Mutations in a minibinder designed against a Bacillaceae ABM domain-containing protein

The target, an ABM domain-containing protein from Bacillaceae, has the sequence MYIVTNTIRVKTGFGDELIARFKETKAIQEFEGFVRLELWRTEGVTEFEELKVCTTWDKKESFEAWFKSESFKKAHSGKKGKSGNVIGSDIHKYEVVVEHAAAVPVE

The starting binder has the sequence SAEEEYAGMSKEEPERVLDEAINIGMVLWTLYDMLKHASGERAEELREDIGELDPIYDRDMEIVDIWEANA

Modelled complex:
């Protein structure tokens, strides 16, 4: 499995709005090889808010297909403006090399 | 031009450009979704955030497309 995280740092007050958008189902869930999406909120941050979009894929090629998809590209057509509320962002990519799951109780 | 910029890159620089495109692209993906559900001053603020990032994403993807065509 392949994991991509996008860390997004925003001005205080933007985090709840971003969280609300992720409570709804998204088109990404329909892509071949999509496994899950989680939204993480970093604890202990006080001067801004930090959220991490964690996407899990069956393989790297599935993520790459989504990133290059027409659905993703269409989301980037819009008018330009000035200044913003995103303080910074970064990305990390992971290959899952070992996985264990919770034991299934025997009854 | 994107072609001239690519031609001046070291072998490993295009991969860093792809990573930037993914990073900014995923932020833009989030912001455009928020914009669909915003109005008034909030929508205007989101358009401003997008306007700072969108040109960077667009240039990065031009370079990535050239890189992949030459791979």
């Amino acid at each position: 499995m392949y994991i991509v995280t996008n860390t997004i740092r925003v001005k205080t007050g933007f985090g709840d709005e971003l969280i609300a958008r992720f409570k709804e189902t998204k088109a990404i869930q329909e892509f071949e090889g999509f496994v899950r999406l989680e939204l993480w909120r970093t604890e202990g941050v006080t001067e801004f808010e930090e959220l991490k979009v964690c996407t899990t894929w069956d393989k790297k090629e599935s993520f790459e297909a989504w990133f290059k998809s027409e659905s993703f590209k269409k989301a980037h057509s819009g008018k330009k403006g000035k200044s913003g509320n995103v303080i910074g962002s970064d990305i990390h990519k992971y290959e899952v090399v070992v996985e264990h799951a919770a034991a299934v109780p025997v009854e | 031009s994107a072609e001239e910029e690519y031609a001046g890159m070291s072998k490993e620089e295009p991969e860093r450009v792809l990573d930037e495109a993914i990073n900014i692209g995923m932020v833009l993906w989030t912001l455009y979704d928020m914009l669909k559900h915003a109005s008034g001053e909030r929508a205007e603020e989101l358009r401003e955030d997008i306007g700072e990032l969108d040109p960077i994403y667009d240039r990065d993807m031009e370079i990535v497309d050239i890189w992949e065509a030459n791979a």

All structures and mutational effects described here come from computation, and none has been measured experimentally.

The first step mutates binder arginine 42 to lysine and is predicted to be harmless, with no clear gain. Lysine keeps both the packing and the salt bridge that arginine makes with target Glu17, suggesting that either long, positive side chain serves here. The starting design remains the current lead.

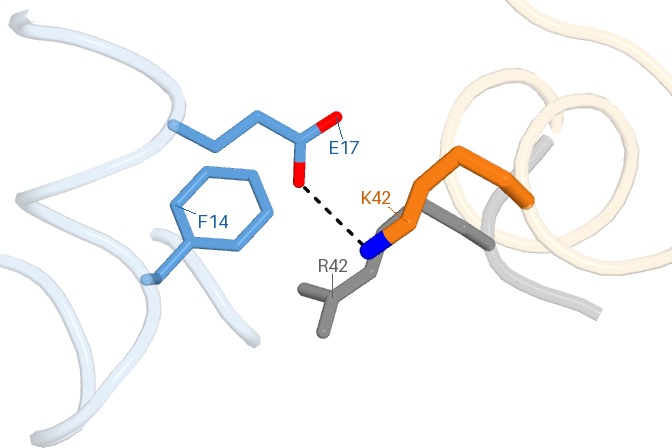
Arginine 42 to lysine near target Phe14 and Glu17, with the old side chain gray, the new one orange and target residues blue. In every panel, a dashed line is a polar contact in that particular model; a bond that most other predictions lack is treated as absent in the text.

Mutating leucine 28 to valine, in the binder's second helix, sends computed binding up sharply. Leucine rests against target His76, whereas valine meets Lys74. Binder Tyr32 also leaves His76, while binder Leu31 and Leu46 gain packing against target Phe14. The shorter side chain may let the helices settle more snugly. This variant becomes the current lead.

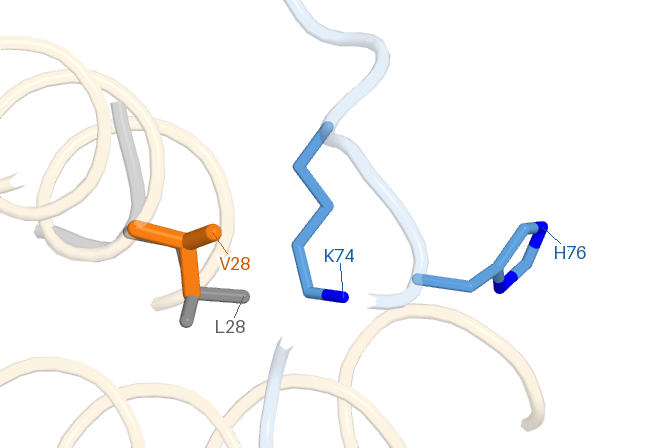
Leucine 28 to valine, with target Lys74 and His76.

Next, glycine 51 to valine, in the third helix, is predicted to be very harmful. Glycine only grazes target Gly78 and Lys79, and the mutant has no reliably modelled complex. A side chain may crowd this target loop, although the contacts alone do not establish that. The mutation is dropped.

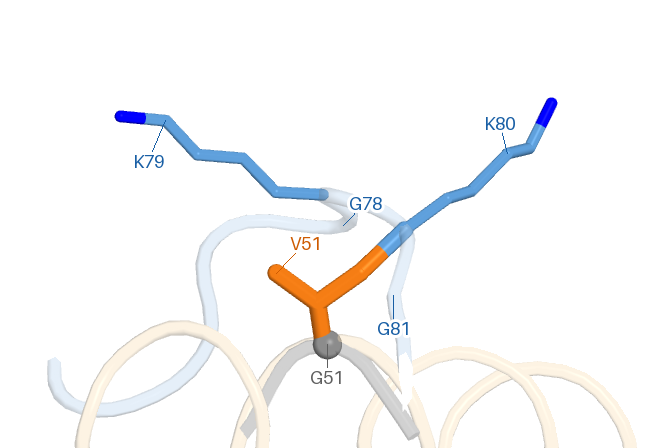
Glycine 51 to valine beside target Gly78, Lys79, Lys80 and Gly81.

With glutamate 52 to lysine, computed binding goes down steeply, and the current lead stands. Glutamate lies against target Lys82, while the lysine variant cannot be placed with confidence. A positive charge is plausibly repelled by this lysine-rich loop.

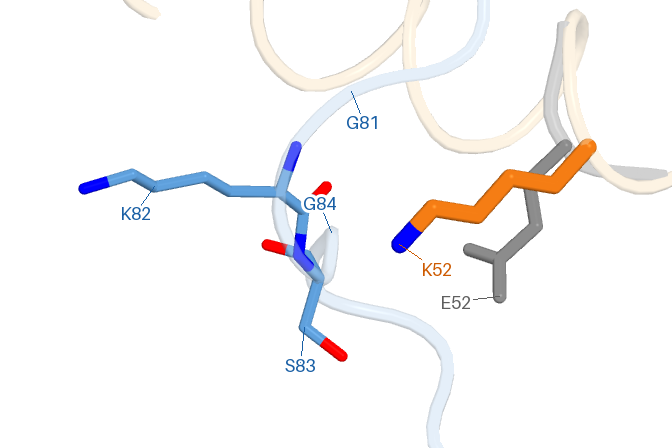
Glutamate 52 to lysine beside target Gly81, Lys82, Ser83 and Gly84.

The following step pairs glutamate 44 to glutamine with glutamate 45 to leucine and is predicted to be strongly harmful. Neutral Gln44 loses the salt bridge to target Lys79 and finds no lasting replacement. Position 45 merely brushes target Asn85 before and after. The lost charge pair is one possible cause, but this step cannot separate the mutations, and neither is kept.

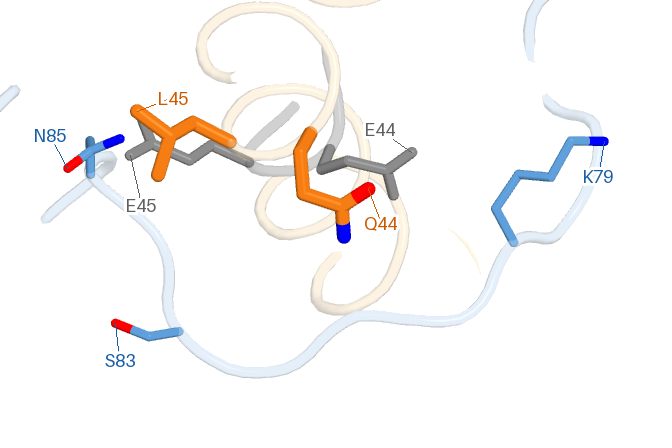
Glutamate 44 to glutamine and glutamate 45 to leucine, with target Lys79, Ser83 and Asn85.

When leucine 18 to phenylalanine is combined with isoleucine 24 to valine, both in the second helix, computed binding goes up. Leu18 hardly reaches target Phe67, but the larger aromatic ring packs against Glu64, Phe67 and Lys68 of a target helix. Position 24 gives up a marginal contact with target Ser89, and binder Met26 gains packing on target Phe63. Fuller coverage of the helix could explain the gain, though neither mutation is tested alone. Both enter the current lead.

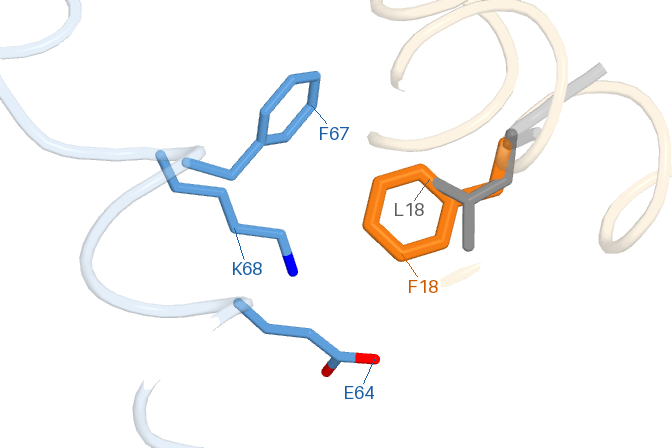
Leucine 18 to phenylalanine, with target Glu64, Phe67 and Lys68.

Glutamate 45 to leucine, now by itself, is predicted to be very harmful. In the current lead, Glu45 packs on target Ser83 and hydrogen-bonds to it through its own backbone. Leucine only skims target Phe14, Gly84 and Asn85, and the salt bridge from binder Glu44 to target Lys79 disappears. Glutamate seems to help position the loop, and it is retained.

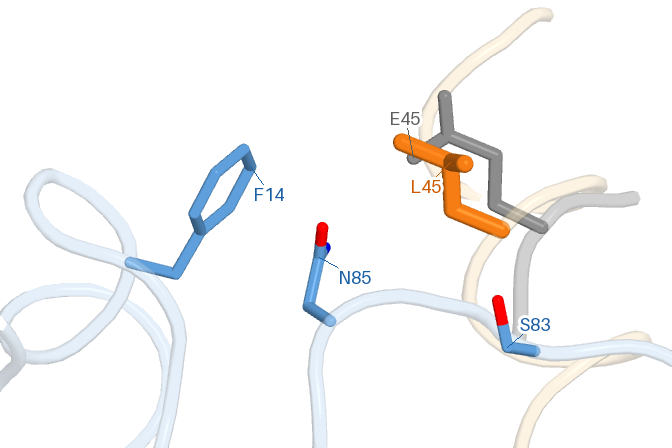
Glutamate 45 to leucine, with target Phe14, Ser83 and Asn85.

Mutating glutamate 45 to asparagine together with glutamate 48 to arginine brings computed binding far down. Asn45 has no persistent target contact. Glu48 packs on target Lys79 and Gly81, forms a salt bridge with Lys79 and hydrogen-bonds to the Ser83 backbone, whereas arginine only lies against Lys82. Removing negative charge and adding positive charge probably suits this basic loop poorly. The pair is discarded.

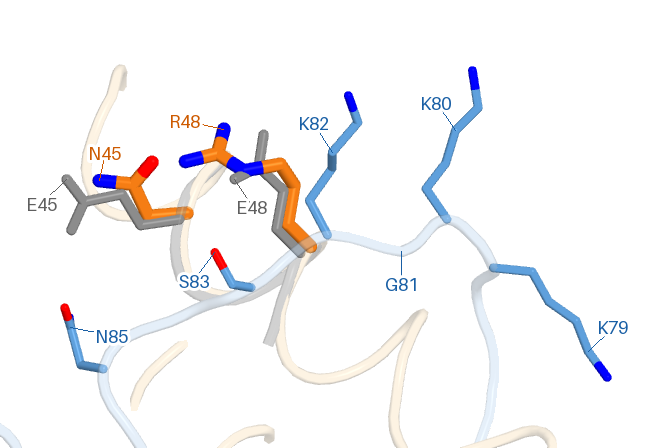
Glutamate 45 to asparagine and glutamate 48 to arginine, with target Lys79, Lys80, Gly81, Lys82, Ser83 and Asn85.

A large predicted loss of binding follows the mutation of methionine 26 to alanine. From the second helix, methionine reaches target Asn6, Phe63, Trp66 and Phe72. Alanine yields no dependable complex, presumably because its methyl group leaves this largely aromatic pocket unfilled. Methionine stays.

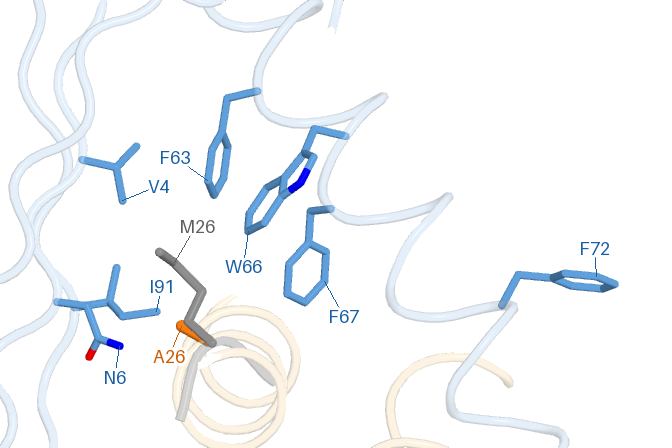
Methionine 26 to alanine among target Val4, Asn6, Phe63, Trp66, Phe67, Phe72 and Ile91.

Arginine 42 to glutamine, made with glycine 51 to asparagine, is predicted to be highly harmful. Glutamine gives up arginine's packing on target Phe14 and its salt bridge to Glu17. Asn51 packs on target Lys79 and hydrogen-bonds to its backbone, but binder Glu44 and Glu45 lose their holds on Lys79 and Ser83. Either the missing charge or a displaced loop could be responsible, and the current lead is unchanged.

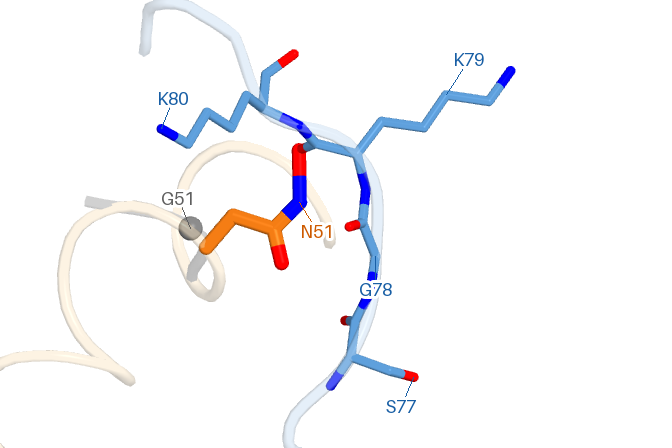
Glycine 51 to asparagine beside target Ser77, Gly78, Lys79 and Lys80.

For aspartate 49 to isoleucine, in the third helix, computed binding goes down markedly. Aspartate hydrogen-bonds to the backbone of target Gly84 and Asn85 and to the Asn85 side chain. Isoleucine packs on the same residues but has no polar group to make these bonds, which likely accounts for the loss. It is not adopted.

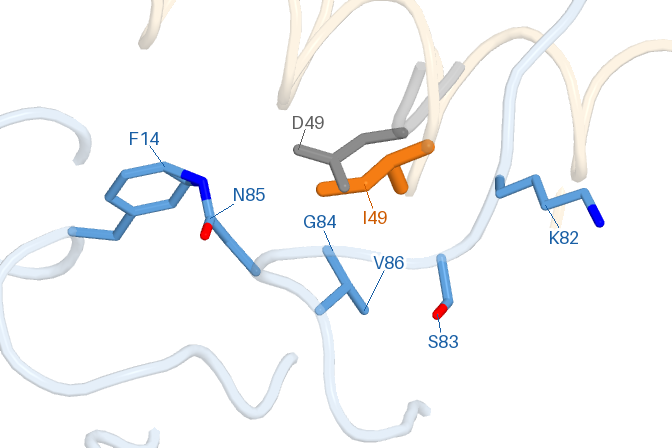
Aspartate 49 to isoleucine, with target Phe14, Lys82, Ser83, Gly84, Asn85 and Val86.

Aspartate 49 to glutamate is predicted to be very harmful as well. The longer side chain shifts its hydrogen bonds to the backbone of target Asn85 and Val86, and binder Val27, Leu31 and Met34 lose packing on target Ile8 or Phe14. The position thus appears to need aspartate's short reach as well as its polarity, and Asp49 remains.

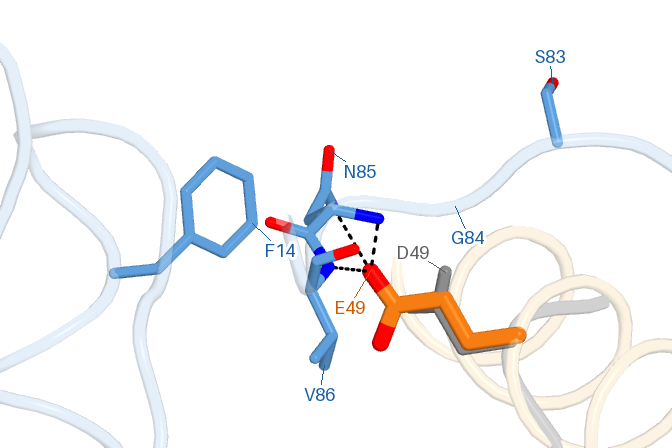
Aspartate 49 to glutamate, with target Phe14, Ser83, Gly84, Asn85 and Val86.

Computed binding goes down heavily with alanine 21 to glutamine plus methionine 34 to aspartate, both in the second helix. Ala21 scarcely contacts target Phe67, while Met34 packs against target Phe14, Glu17, Leu18 and Arg21. No trustworthy complex is obtained. A short acid may fit badly on this partly hydrophobic patch beside Glu17, but Gln21 could also contribute. Neither is carried forward.

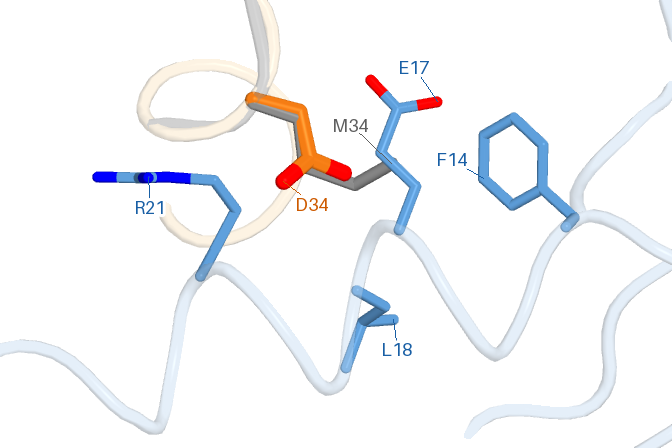
Methionine 34 to aspartate, laid onto the earlier design's pose, with target Phe14, Glu17, Leu18 and Arg21.

The mutation of arginine 47 to glutamine, in the third helix, is predicted to be helpful. Both residues pack on target Lys79, and the glutamine variant adds a hydrogen bond between the two backbones. Binder Thr30 gains packing on target Ile8, although binder Glu48 loses its salt bridge to Lys79. Removing a positive charge next to a lysine may let the loop approach more easily. This variant takes over as the current lead.

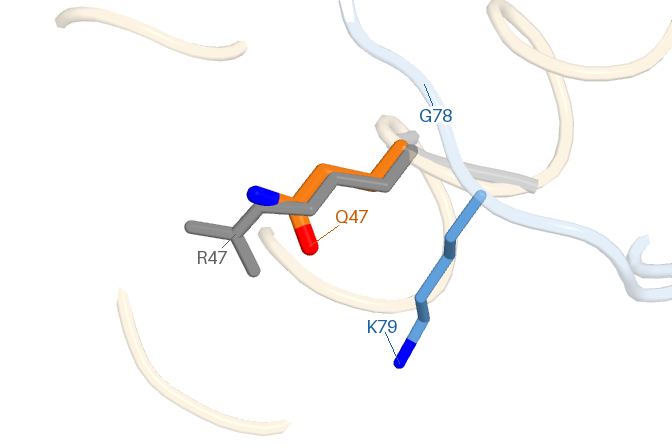
Arginine 47 to glutamine, with target Gly78 and Lys79.

Leucine 31 to alanine with tyrosine 57 to histidine is predicted to be severely harmful. Leu31, in the second helix, packs on target Phe14 and Val86, and Tyr57, in the third, on target Phe67 and Phe72. The mutant has no credible modelled complex. Both mutations reduce hydrophobic surface, so either may be at fault, and both are rejected.

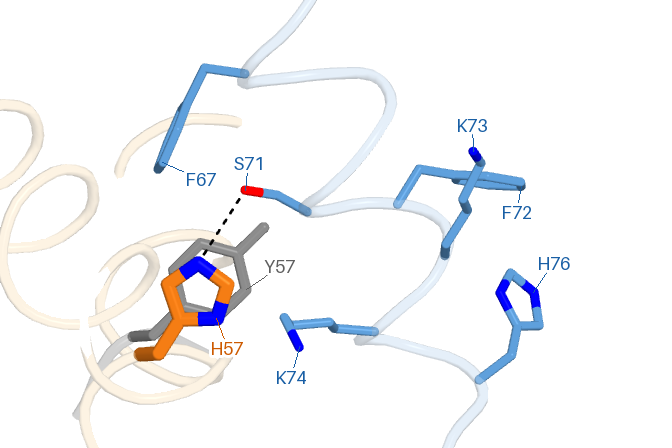
Tyrosine 57 to histidine, with target Phe67, Ser71, Phe72, Lys73, Lys74 and His76.

With asparagine 23 to phenylalanine, computed binding goes down drastically. From the second helix, asparagine hydrogen-bonds to target Asn6 and Ser89 and to the backbone of Ser89 and Asp90, while also packing on Ile91. The mutant's position on the target is uncertain, probably because a bulky ring cannot satisfy these polar strand groups. Asparagine is kept.

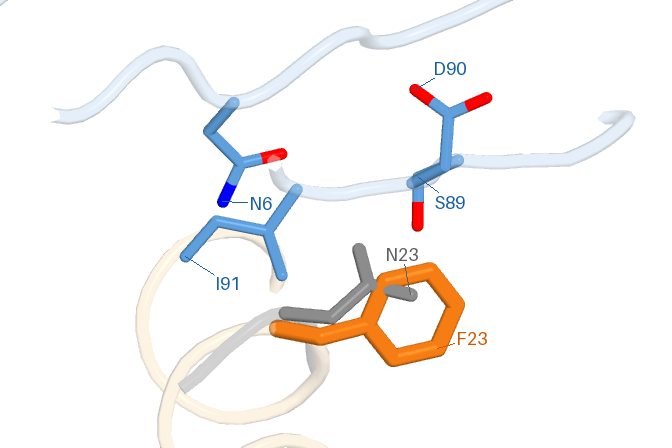
Asparagine 23 to phenylalanine, with target Asn6, Ser89, Asp90 and Ile91.

The best design overall carries leucine 18 to phenylalanine, isoleucine 24 to valine, leucine 28 to valine and arginine 47 to glutamine. Its interface is modelled with confidence, and its predicted binding far exceeds that of the starting design.

Its sequence is SAEEEYAGMSKEEPERVFDEAINVGMVVWTLYDMLKHASGERAEELQEDIGELDPIYDRDMEIVDIWEANA

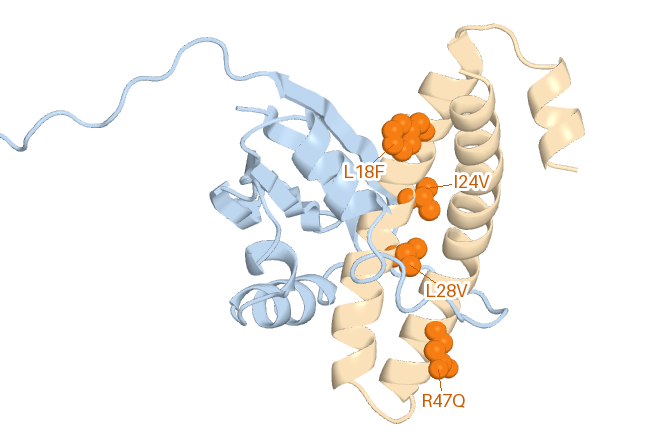
The final complex, with the target pale blue, the binder pale orange and side chains that differ from the start as orange spheres.

Against this target, the predictions favor a largely hydrophobic second helix with a polar anchor. Binder Met26 fills the pocket by target Phe63 and Trp66, and Asn23 supplies hydrogen bonds to the strands. Valine is preferred to leucine at position 28. Phe18 and Tyr57 cover target Phe67, and Leu31 and Met34 cover target Phe14, although these positions were changed only in paired mutations. Binder Ile22, Trp29 and Thr30 add packing, and Asp19, Asp33 and Glu68 add salt bridges, all untested by mutation.

Along the third helix, the predictions favor arginine or lysine at position 42, facing target Glu17, and acidic or neutral residues toward the loop from target Lys79 to Asn85. These include aspartate at 49, glutamate at 45 and 52, probably glutamate at 44 and 48, glutamine at 47 and glycine at 51. They disfavor positive charge beside that loop, smaller side chains at the main hydrophobic contacts, and replacements that disturb the hydrogen bonds of Asn23 or Asp49.